# A minibinder against a DM2 domain-containing protein

The starting design is an 86-residue minibinder that lays two helices against a DM2 domain-containing protein from Pseudomonadota.

Starting design: SEEMIREAMRMLEIFLRFLDLMGERIPDDEEEDLEDRAWSLFEDFMDFYRDLKRHGVRRREFRRFMRRLRRELGRLMREFIRRYLQ

Target: MATKTTEKKAAAPKSAPKKETATKAASGTKPNALQQPLKPSPELAAIVGDNPLPRGEVVSKVWEHIKKHNLQNPENKREILADDKLKKIFGKDKCSMFEMNKHLAAHLKS

The two are predicted to dock like this:
Amino acid sequence: MATKTTEKKAAAPKSAPKKETATKAASGTKPNALQQPLKPSPELAAIVGDNPLPRGEVVSKVWEHIKKHNLQNPENKREILADDKLKKIFGKDKCSMFEMNKHLAAHLKS
Amino acid sequence: SEEMIREAMRMLEIFLRFLDLMGERIPDDEEEDLEDRAWSLFEDFMDFYRDLKRHGVRRREFRRFMRRLRRELGRLMREFIRRYLQ
Repeated sequence: MATKTTEKKAAAPKSAPKKETATKAASGTKPNALQQPLKPSPELAAIVGDNPLPRGEVVSKVWEHIKKHNLQNPENKREILADDKLKKIFGKDKCSMFEMNKHLAAHLKS
Repeated sequence: SEEMIREAMRMLEIFLRFLDLMGERIPDDEEEDLEDRAWSLFEDFMDFYRDLKRHGVRRREFRRFMRRLRRELGRLMREFIRRYLQ
């Protein structure tokens, strides 16, 4: 199965500070980078399962957990109040969605 | 349908890339209305995606939501570029 694309190589990934049209057109294989299945840490697997899955699916499953257990702070919905499972990922009792996103990335390995 | 789920997942991945870029450029200790608006839109999208996965949505509803999402995310991206990359 593992077809290797031999010609595609990362063009210099320089983001234009101006909104030029796609001069950096597809440094290439970016659709694949976020679709690559990633293995959850043991702590994250308690929420999303042991099977490797794409980052988007991880975030979706964590969101499902948050909604099922009503873990958003009702006075500030940007804040996630950790249950016992999320505490093991956050390392603390609460964090913002942006902090959570960083924690989730740290618990996923290719 | 599977096609709608795949389309939504592609958009979620784009959105997550944008959130990563915002986190890189906006200091962690700085509160920004742009981040608040991006979070609000992301929450709406995640709720929609959950409904799509759980029981599906009608195609017309899906198209309407995705059009809104693309429009609002595009507006946020342009504003981010103007403030933090220009």

The binder's first helix runs past target Leu34, Arg55, Gly56 and Val59 toward Phe98. Its second helix covers target Ser60, Trp63 and Met97, with salt bridges to Glu57, Glu64 and Arg78. All structures and binding effects here come from calculation, not experiment.

Each mutant is compared with its parent, the best design up to that point.

## L19S

Q: Leu19, in the binder's first helix, rests against target Met97 and Phe98. What happens with a small, polar serine here?

A: Predicted binding is improved, and the mutant becomes the parent. Ser19 touches only Phe98, and the pose shifts: binder Trp39 trades target Trp63 for Phe98, while binder Phe42 picks up Trp63. The smaller side chain may let the helices settle more comfortably.

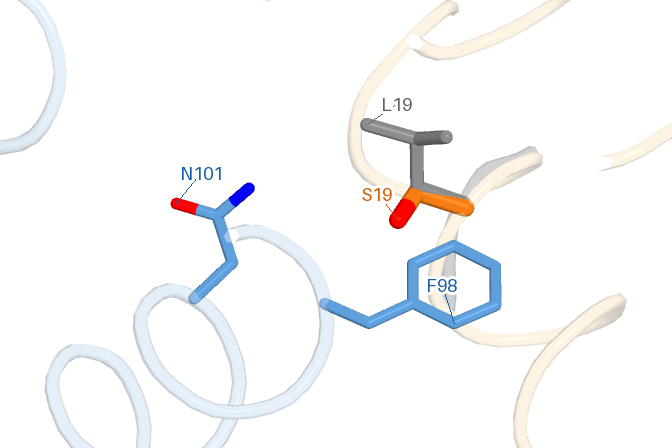
L19S near target Phe98 and Asn101, with the old side chain in gray overlaid on the new pose, the new one in orange and target residues in blue. Each close-up shows one of several predicted models, with close polar atoms joined by dashes; the text follows the consensus of the predictions, so the two can differ.

## S19P

Q: Binder Ser19 touches target Phe98. How does proline compare?

A: It is strongly disfavored by the calculation, so serine stays. Pro19 still meets Phe98, but binder Glu13 and Arg17 lose target Gln35 and Leu34, respectively. Proline lacks the backbone NH needed for helical hydrogen bonding and probably distorts the first helix.

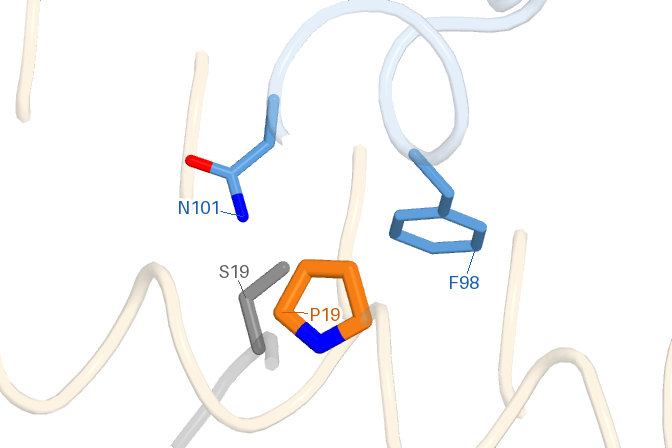
S19P beside target Phe98 and Asn101.

## R10W/D36G/E43R/D47L

Q: Binder Arg10 grazes target Gln35. On the second helix, Asp36 contacts target Arg78, Glu43 and Asp47 both engage target Trp63 and Lys67, and Glu43 also hydrogen-bonds to target Gln72. What does replacing all four do?

A: Predicted binding is essentially unchanged, and the parent is kept. In a shifted pose, Trp10 lies against target Leu34, while the other three new residues make little or no contact. Gains may offset losses, but the individual effects cannot be separated.

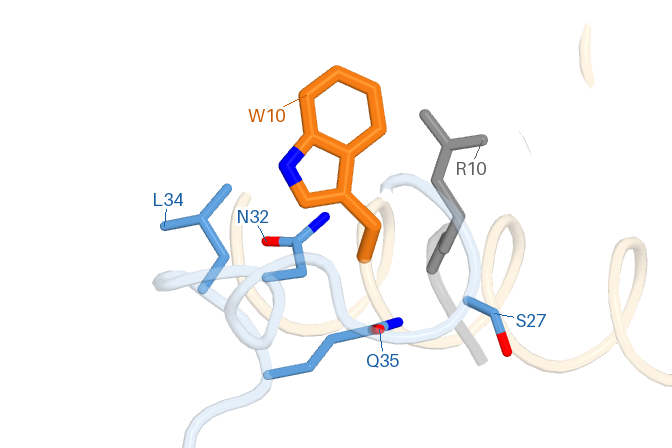
R10W with target Ser27, Asn32, Leu34 and Gln35.

## E35Q/W39F

Q: In the second helix, binder Glu35 leans on target Phe98, and binder Trp39 sits among target Arg78, Met97 and Phe98. What follows from a neutral amide and a smaller ring?

A: This mutant is predicted to bind more tightly, and both mutations carry forward. Binder Gln35 hydrogen-bonds to Arg78, while Phe39 keeps the tryptophan's partners and adds target Trp63 and Lys77. Phenylalanine may fit this hollow better, although the pair alone cannot show which mutation matters.

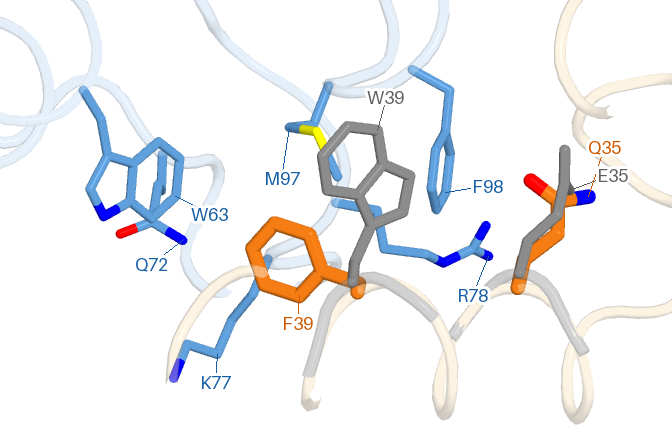
E35Q/W39F among target Trp63, Lys77, Arg78, Met97 and Phe98.

## M9L

Q: Met9, early in the binder's first helix, lies over target Gly56 and Glu57. What is the effect of leucine?

A: The calculation favors it, and Leu9 joins the parent. It contacts target Gln35 and Gly56, though binder Glu43 loses its hydrogen bond to target Gln72. Leucine is less flexible than methionine and may cover this patch at a smaller cost in freedom of motion.

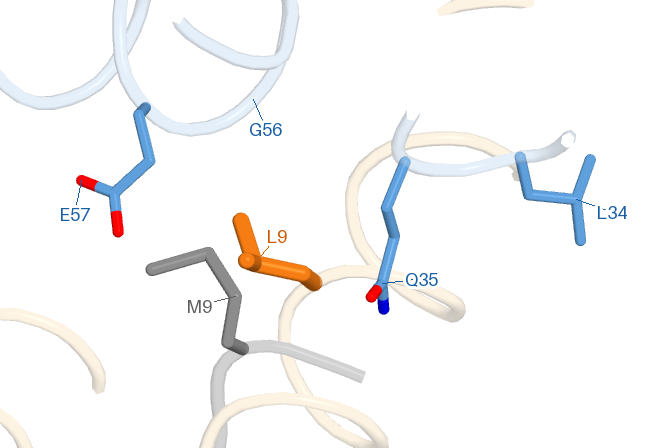
M9L near target Leu34, Gln35, Gly56 and Glu57.

## Y49N

Q: Tyr49, on the binder's second helix, hydrogen-bonds to target Glu57 and lies against both it and Ser60. How does asparagine fare?

A: Predicted binding is reduced, so tyrosine remains. Asn49 only brushes Ser60. Although its amide can form hydrogen bonds, it appears too short to reach Glu57 or replace the ring's packing.

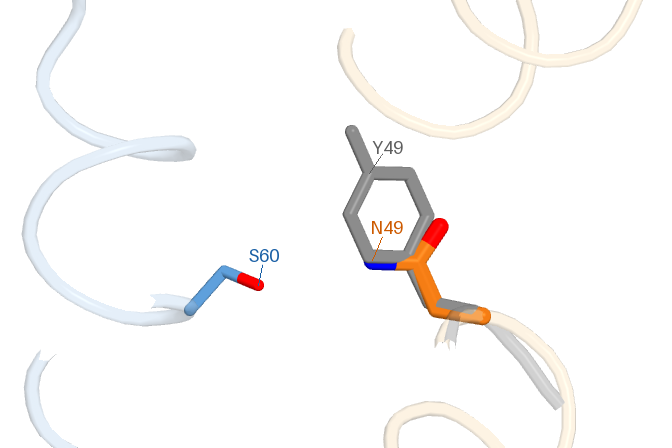
Y49N beside target Ser60.

## L16K/D28T

Q: Binder Leu16, midway along the first helix, nestles against target Arg55, Val59 and Asn101. Asp28, in a binder loop, lies near the similarly charged target Glu99. What is the net effect of lysine and threonine?

A: The pair is predicted to bind much more weakly and is dropped. Lys16 keeps Val59 and Asn101 but brings positive charge next to Arg55, whose salt bridge switches from binder Asp20 to Glu13. Thr28 makes no lasting contact. Charge in a hydrophobic spot is the likely cause, though neither mutation is tested alone.

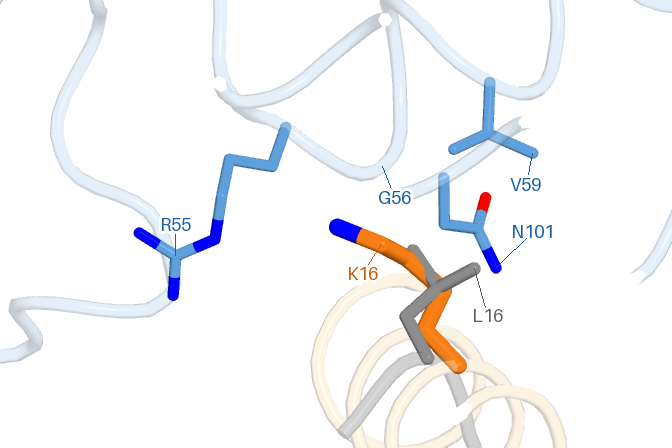
L16K with target Arg55, Gly56, Val59 and Asn101.

## L9S

Q: Binder Leu9 covers target Gln35 and Gly56. What does serine do at this position?

A: The calculation disfavors it, and leucine is retained. Ser9 makes only glancing contact with target Gln35 and Glu57. Together with M9L, this suggests that the site rewards a nonpolar side chain large enough to reach over Gly56.

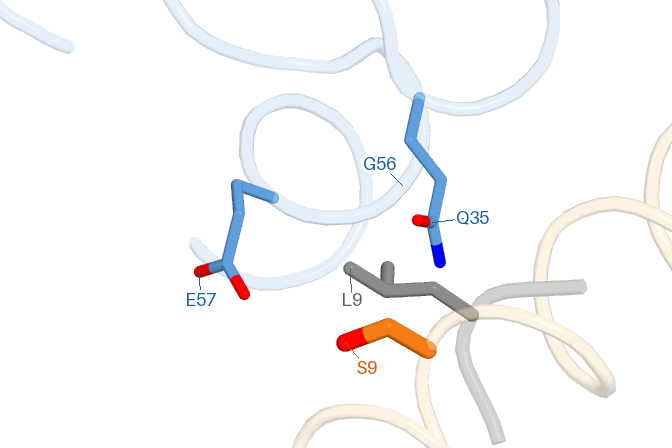
L9S near target Gln35, Gly56 and Glu57.

## M46Y/R54H

Q: On the binder's second helix, Met46 rests on target Ser60 and Trp63, and Arg54 forms a salt bridge with target Glu64. What if they become tyrosine and histidine?

A: Predicted binding is greatly reduced, and neither is kept. Tyr46 has the same partners as methionine, while His54 loses the salt bridge. The rigid ring may fit poorly, the missing charge pair may matter, or both.

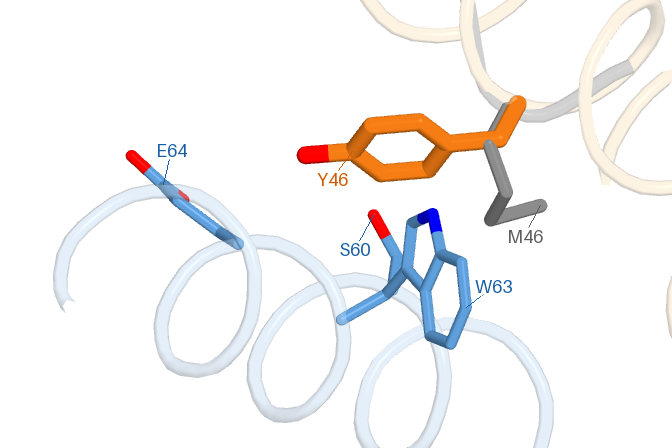
M46Y with target Ser60, Trp63 and Glu64.

## F39W

Q: Binder Phe39 contacts target Trp63, Lys77, Arg78 and Met97. What happens when tryptophan returns, with binder Gln35 left in place?

A: The mutant is predicted to bind more weakly, so Phe39 stays. Trp39 hydrogen-bonds to the Lys77 backbone but loses Trp63, and binder Gln35 no longer packs against Arg78. This isolates position 39 and supports the idea that the smaller ring fits better.

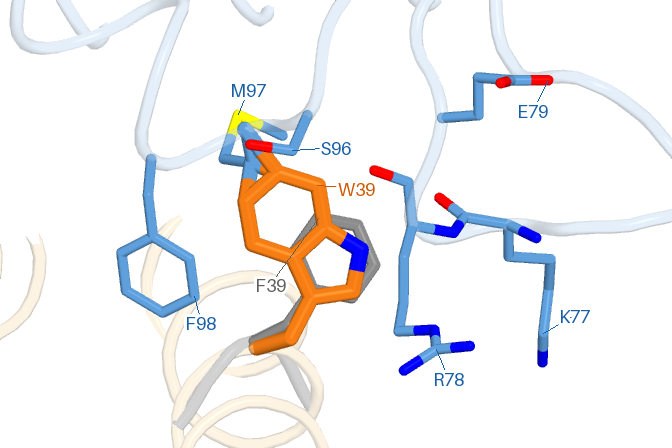
F39W among target Lys77, Arg78, Met97 and Phe98.

## G23A

Q: Gly23, late in the binder's first helix, has no consistent contact with the target. Does adding a methyl group matter?

A: Predicted binding is improved, making this the new parent. Ala23 reaches target Phe98 and Lys102. It probably fills a small gap, and alanine's greater helix-forming tendency may help too.

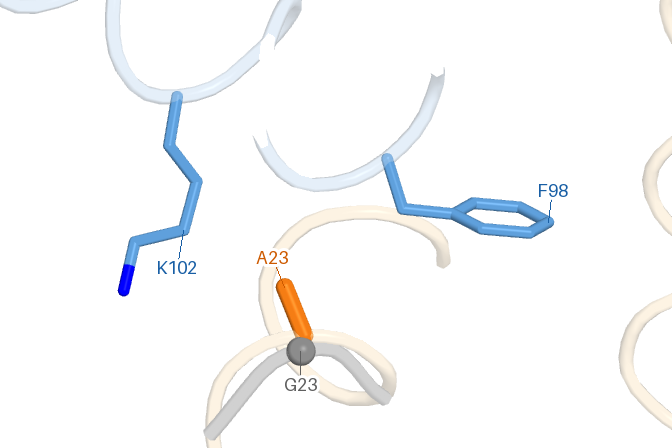
G23A beside target Phe98 and Lys102.

## M46A

Q: Binder Met46 spans target Ser60 and Trp63. How does alanine perform here?

A: The calculation strongly disfavors it, and methionine stays. Ala46 touches Trp63 but not Ser60, and the distant binder Ala23 loses target Phe98 and Lys102. Methionine's length may help seat the whole binder.

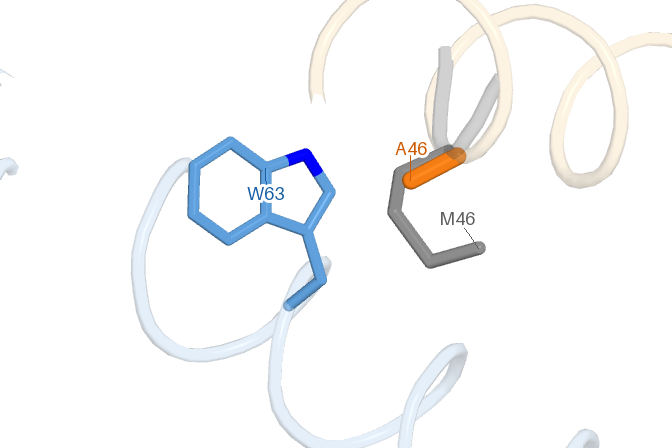
M46A next to target Trp63.

## E43L

Q: In this parent, binder Glu43 forms a salt bridge from the second helix to target Lys77. What comes of exchanging it for leucine?

A: Predicted binding is reduced, and the parent stands. Leu43 meets target Trp63, which apparently does not repay the lost charge pair. The earlier mutant containing E43R was neutral overall, but its other mutations could have masked a cost.

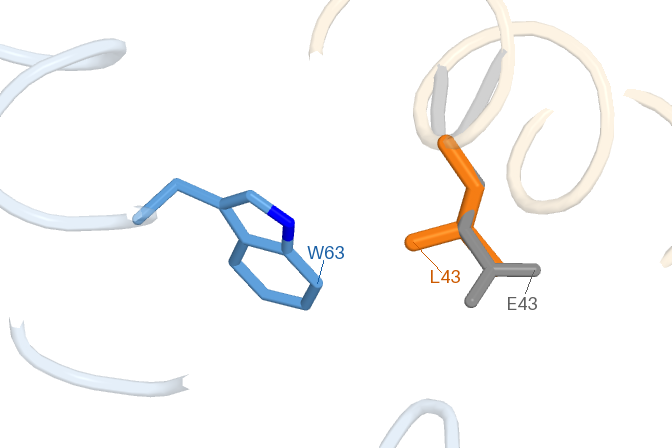
E43L beside target Trp63.

## Y49I

Q: Binder Tyr49 still lies against target Glu57 and Ser60, hydrogen-bonding to the former. What does the hydrophobic, branched isoleucine do?

A: This mutant is predicted to bind far more weakly and is set aside. Ile49 scarcely reaches Ser60, and binder Met46 loses that residue. Since polar and nonpolar replacements both lose Glu57, tyrosine's combination of reach, ring and hydroxyl seems important.

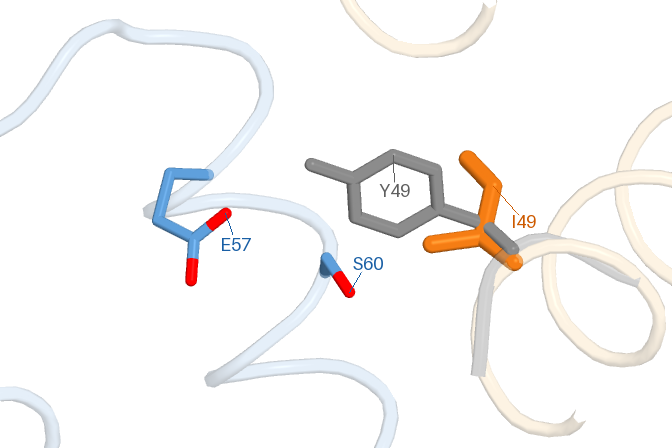
Y49I with target Glu57 and Ser60.

## L12F/E13D/F18L/M22I

Q: Along the binder's first helix, Leu12 touches target Gly56, Glu13 contacts target Leu34 and Gln35, and Met22 meets target Phe98. Binder Phe18 has no regular target partner. How do these four mutations fare together?

A: The set is favored by the calculation, and all four carry forward. Phe12 covers target Val59 as well as Gly56, Asp13 keeps only Leu34, Ile22 stays on Phe98, and Leu18 remains out of contact. Binder Ser19 gains a hydrogen bond to target Asn101. Broader packing by Phe12 is plausible as a contributor, but no single mutation can take the credit.

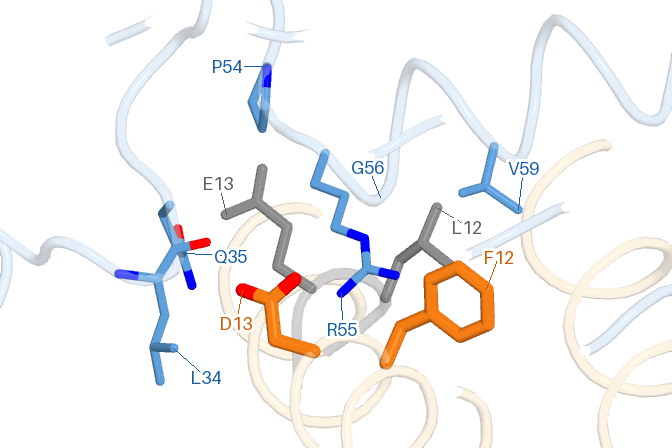
L12F and E13D near target Leu34, Gln35, Gly56 and Val59.

## F39D

Q: Binder Phe39 sits among target Trp63, Met97 and the positively charged Lys77 and Arg78. What is the result of placing aspartate there?

A: Predicted binding is sharply reduced, so phenylalanine is kept. Asp39 forms a salt bridge with Arg78 and touches target Met97 and Phe98, but loses Trp63 and Lys77. The pose shifts, and first-helix contacts with target Asn101 and Lys102 are lost. The charge pair probably cannot repay the loss of aromatic packing and the cost of partly burying a carboxylate.

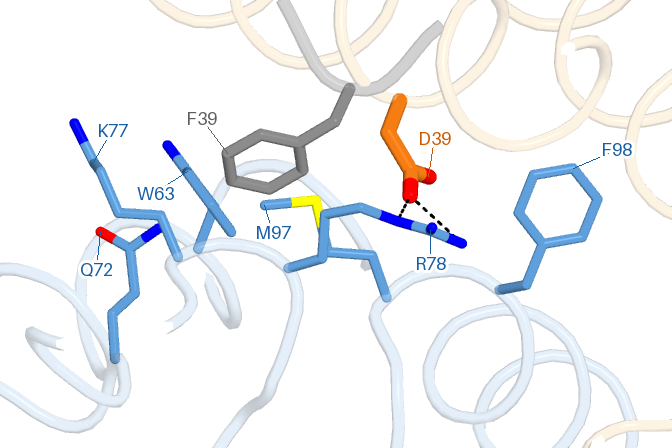
F39D among target Trp63, Lys77, Arg78, Met97 and Phe98.

## The final design and what the target wants

The best design carries M9L/L12F/E13D/F18L/L19S/M22I/G23A/E35Q/W39F and is predicted to bind much more tightly than the start, with a confidently modelled interface.

Final design: SEEMIREALRMFDIFLRLSDLIAERIPDDEEEDLQDRAFSLFEDFMDFYRDLKRHGVRRREFRRFMRRLRRELGRLMREFIRRYLQ

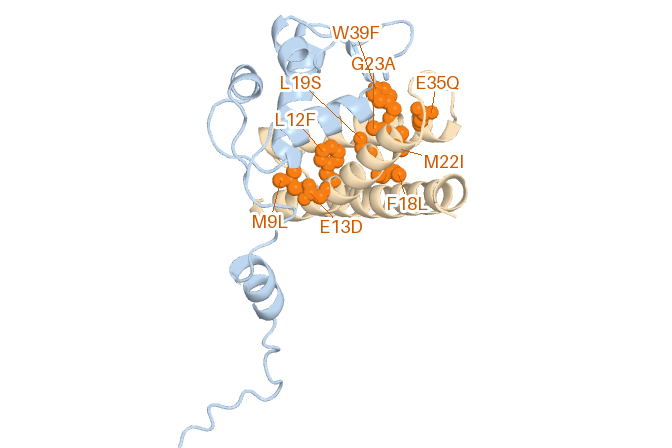
The final complex, with the target in pale blue, the binder in pale orange and side chains that differ from the start as orange spheres.

The predictions favor a hydrophobic center with well-matched side chains. On the binder's second helix, this means phenylalanine at 39 against target Trp63 and Met97, and methionine at 46 across target Ser60 and Trp63. Binder Phe42 packs between them but is never varied. On the first helix, leucine is preferred at 9, and Phe12 and Leu16 continue the nonpolar surface over target Gly56 and Val59, though their evidence comes from combined mutations. Near target Phe98, Asn101 and Lys102, small residues are favored: serine at 19 and alanine at 23.

Around this center, the calculation favors polar groups that reach their partners, notably binder Tyr49 to target Glu57 and binder Glu43 to target Lys77. The final model also pairs binder Asp20, Glu24 and Asp36 with target Arg55, Lys102 and Arg78, and binder Lys53 and Arg54 with target Glu57 and Glu64.

The predictions argue against proline at binder position 19, short side chains at 9, 46 or 49, leucine at 43, tryptophan or aspartate at 39, and probably positive charge at 16. A new hydrogen bond or salt bridge need not improve predicted binding when it comes at the expense of central packing.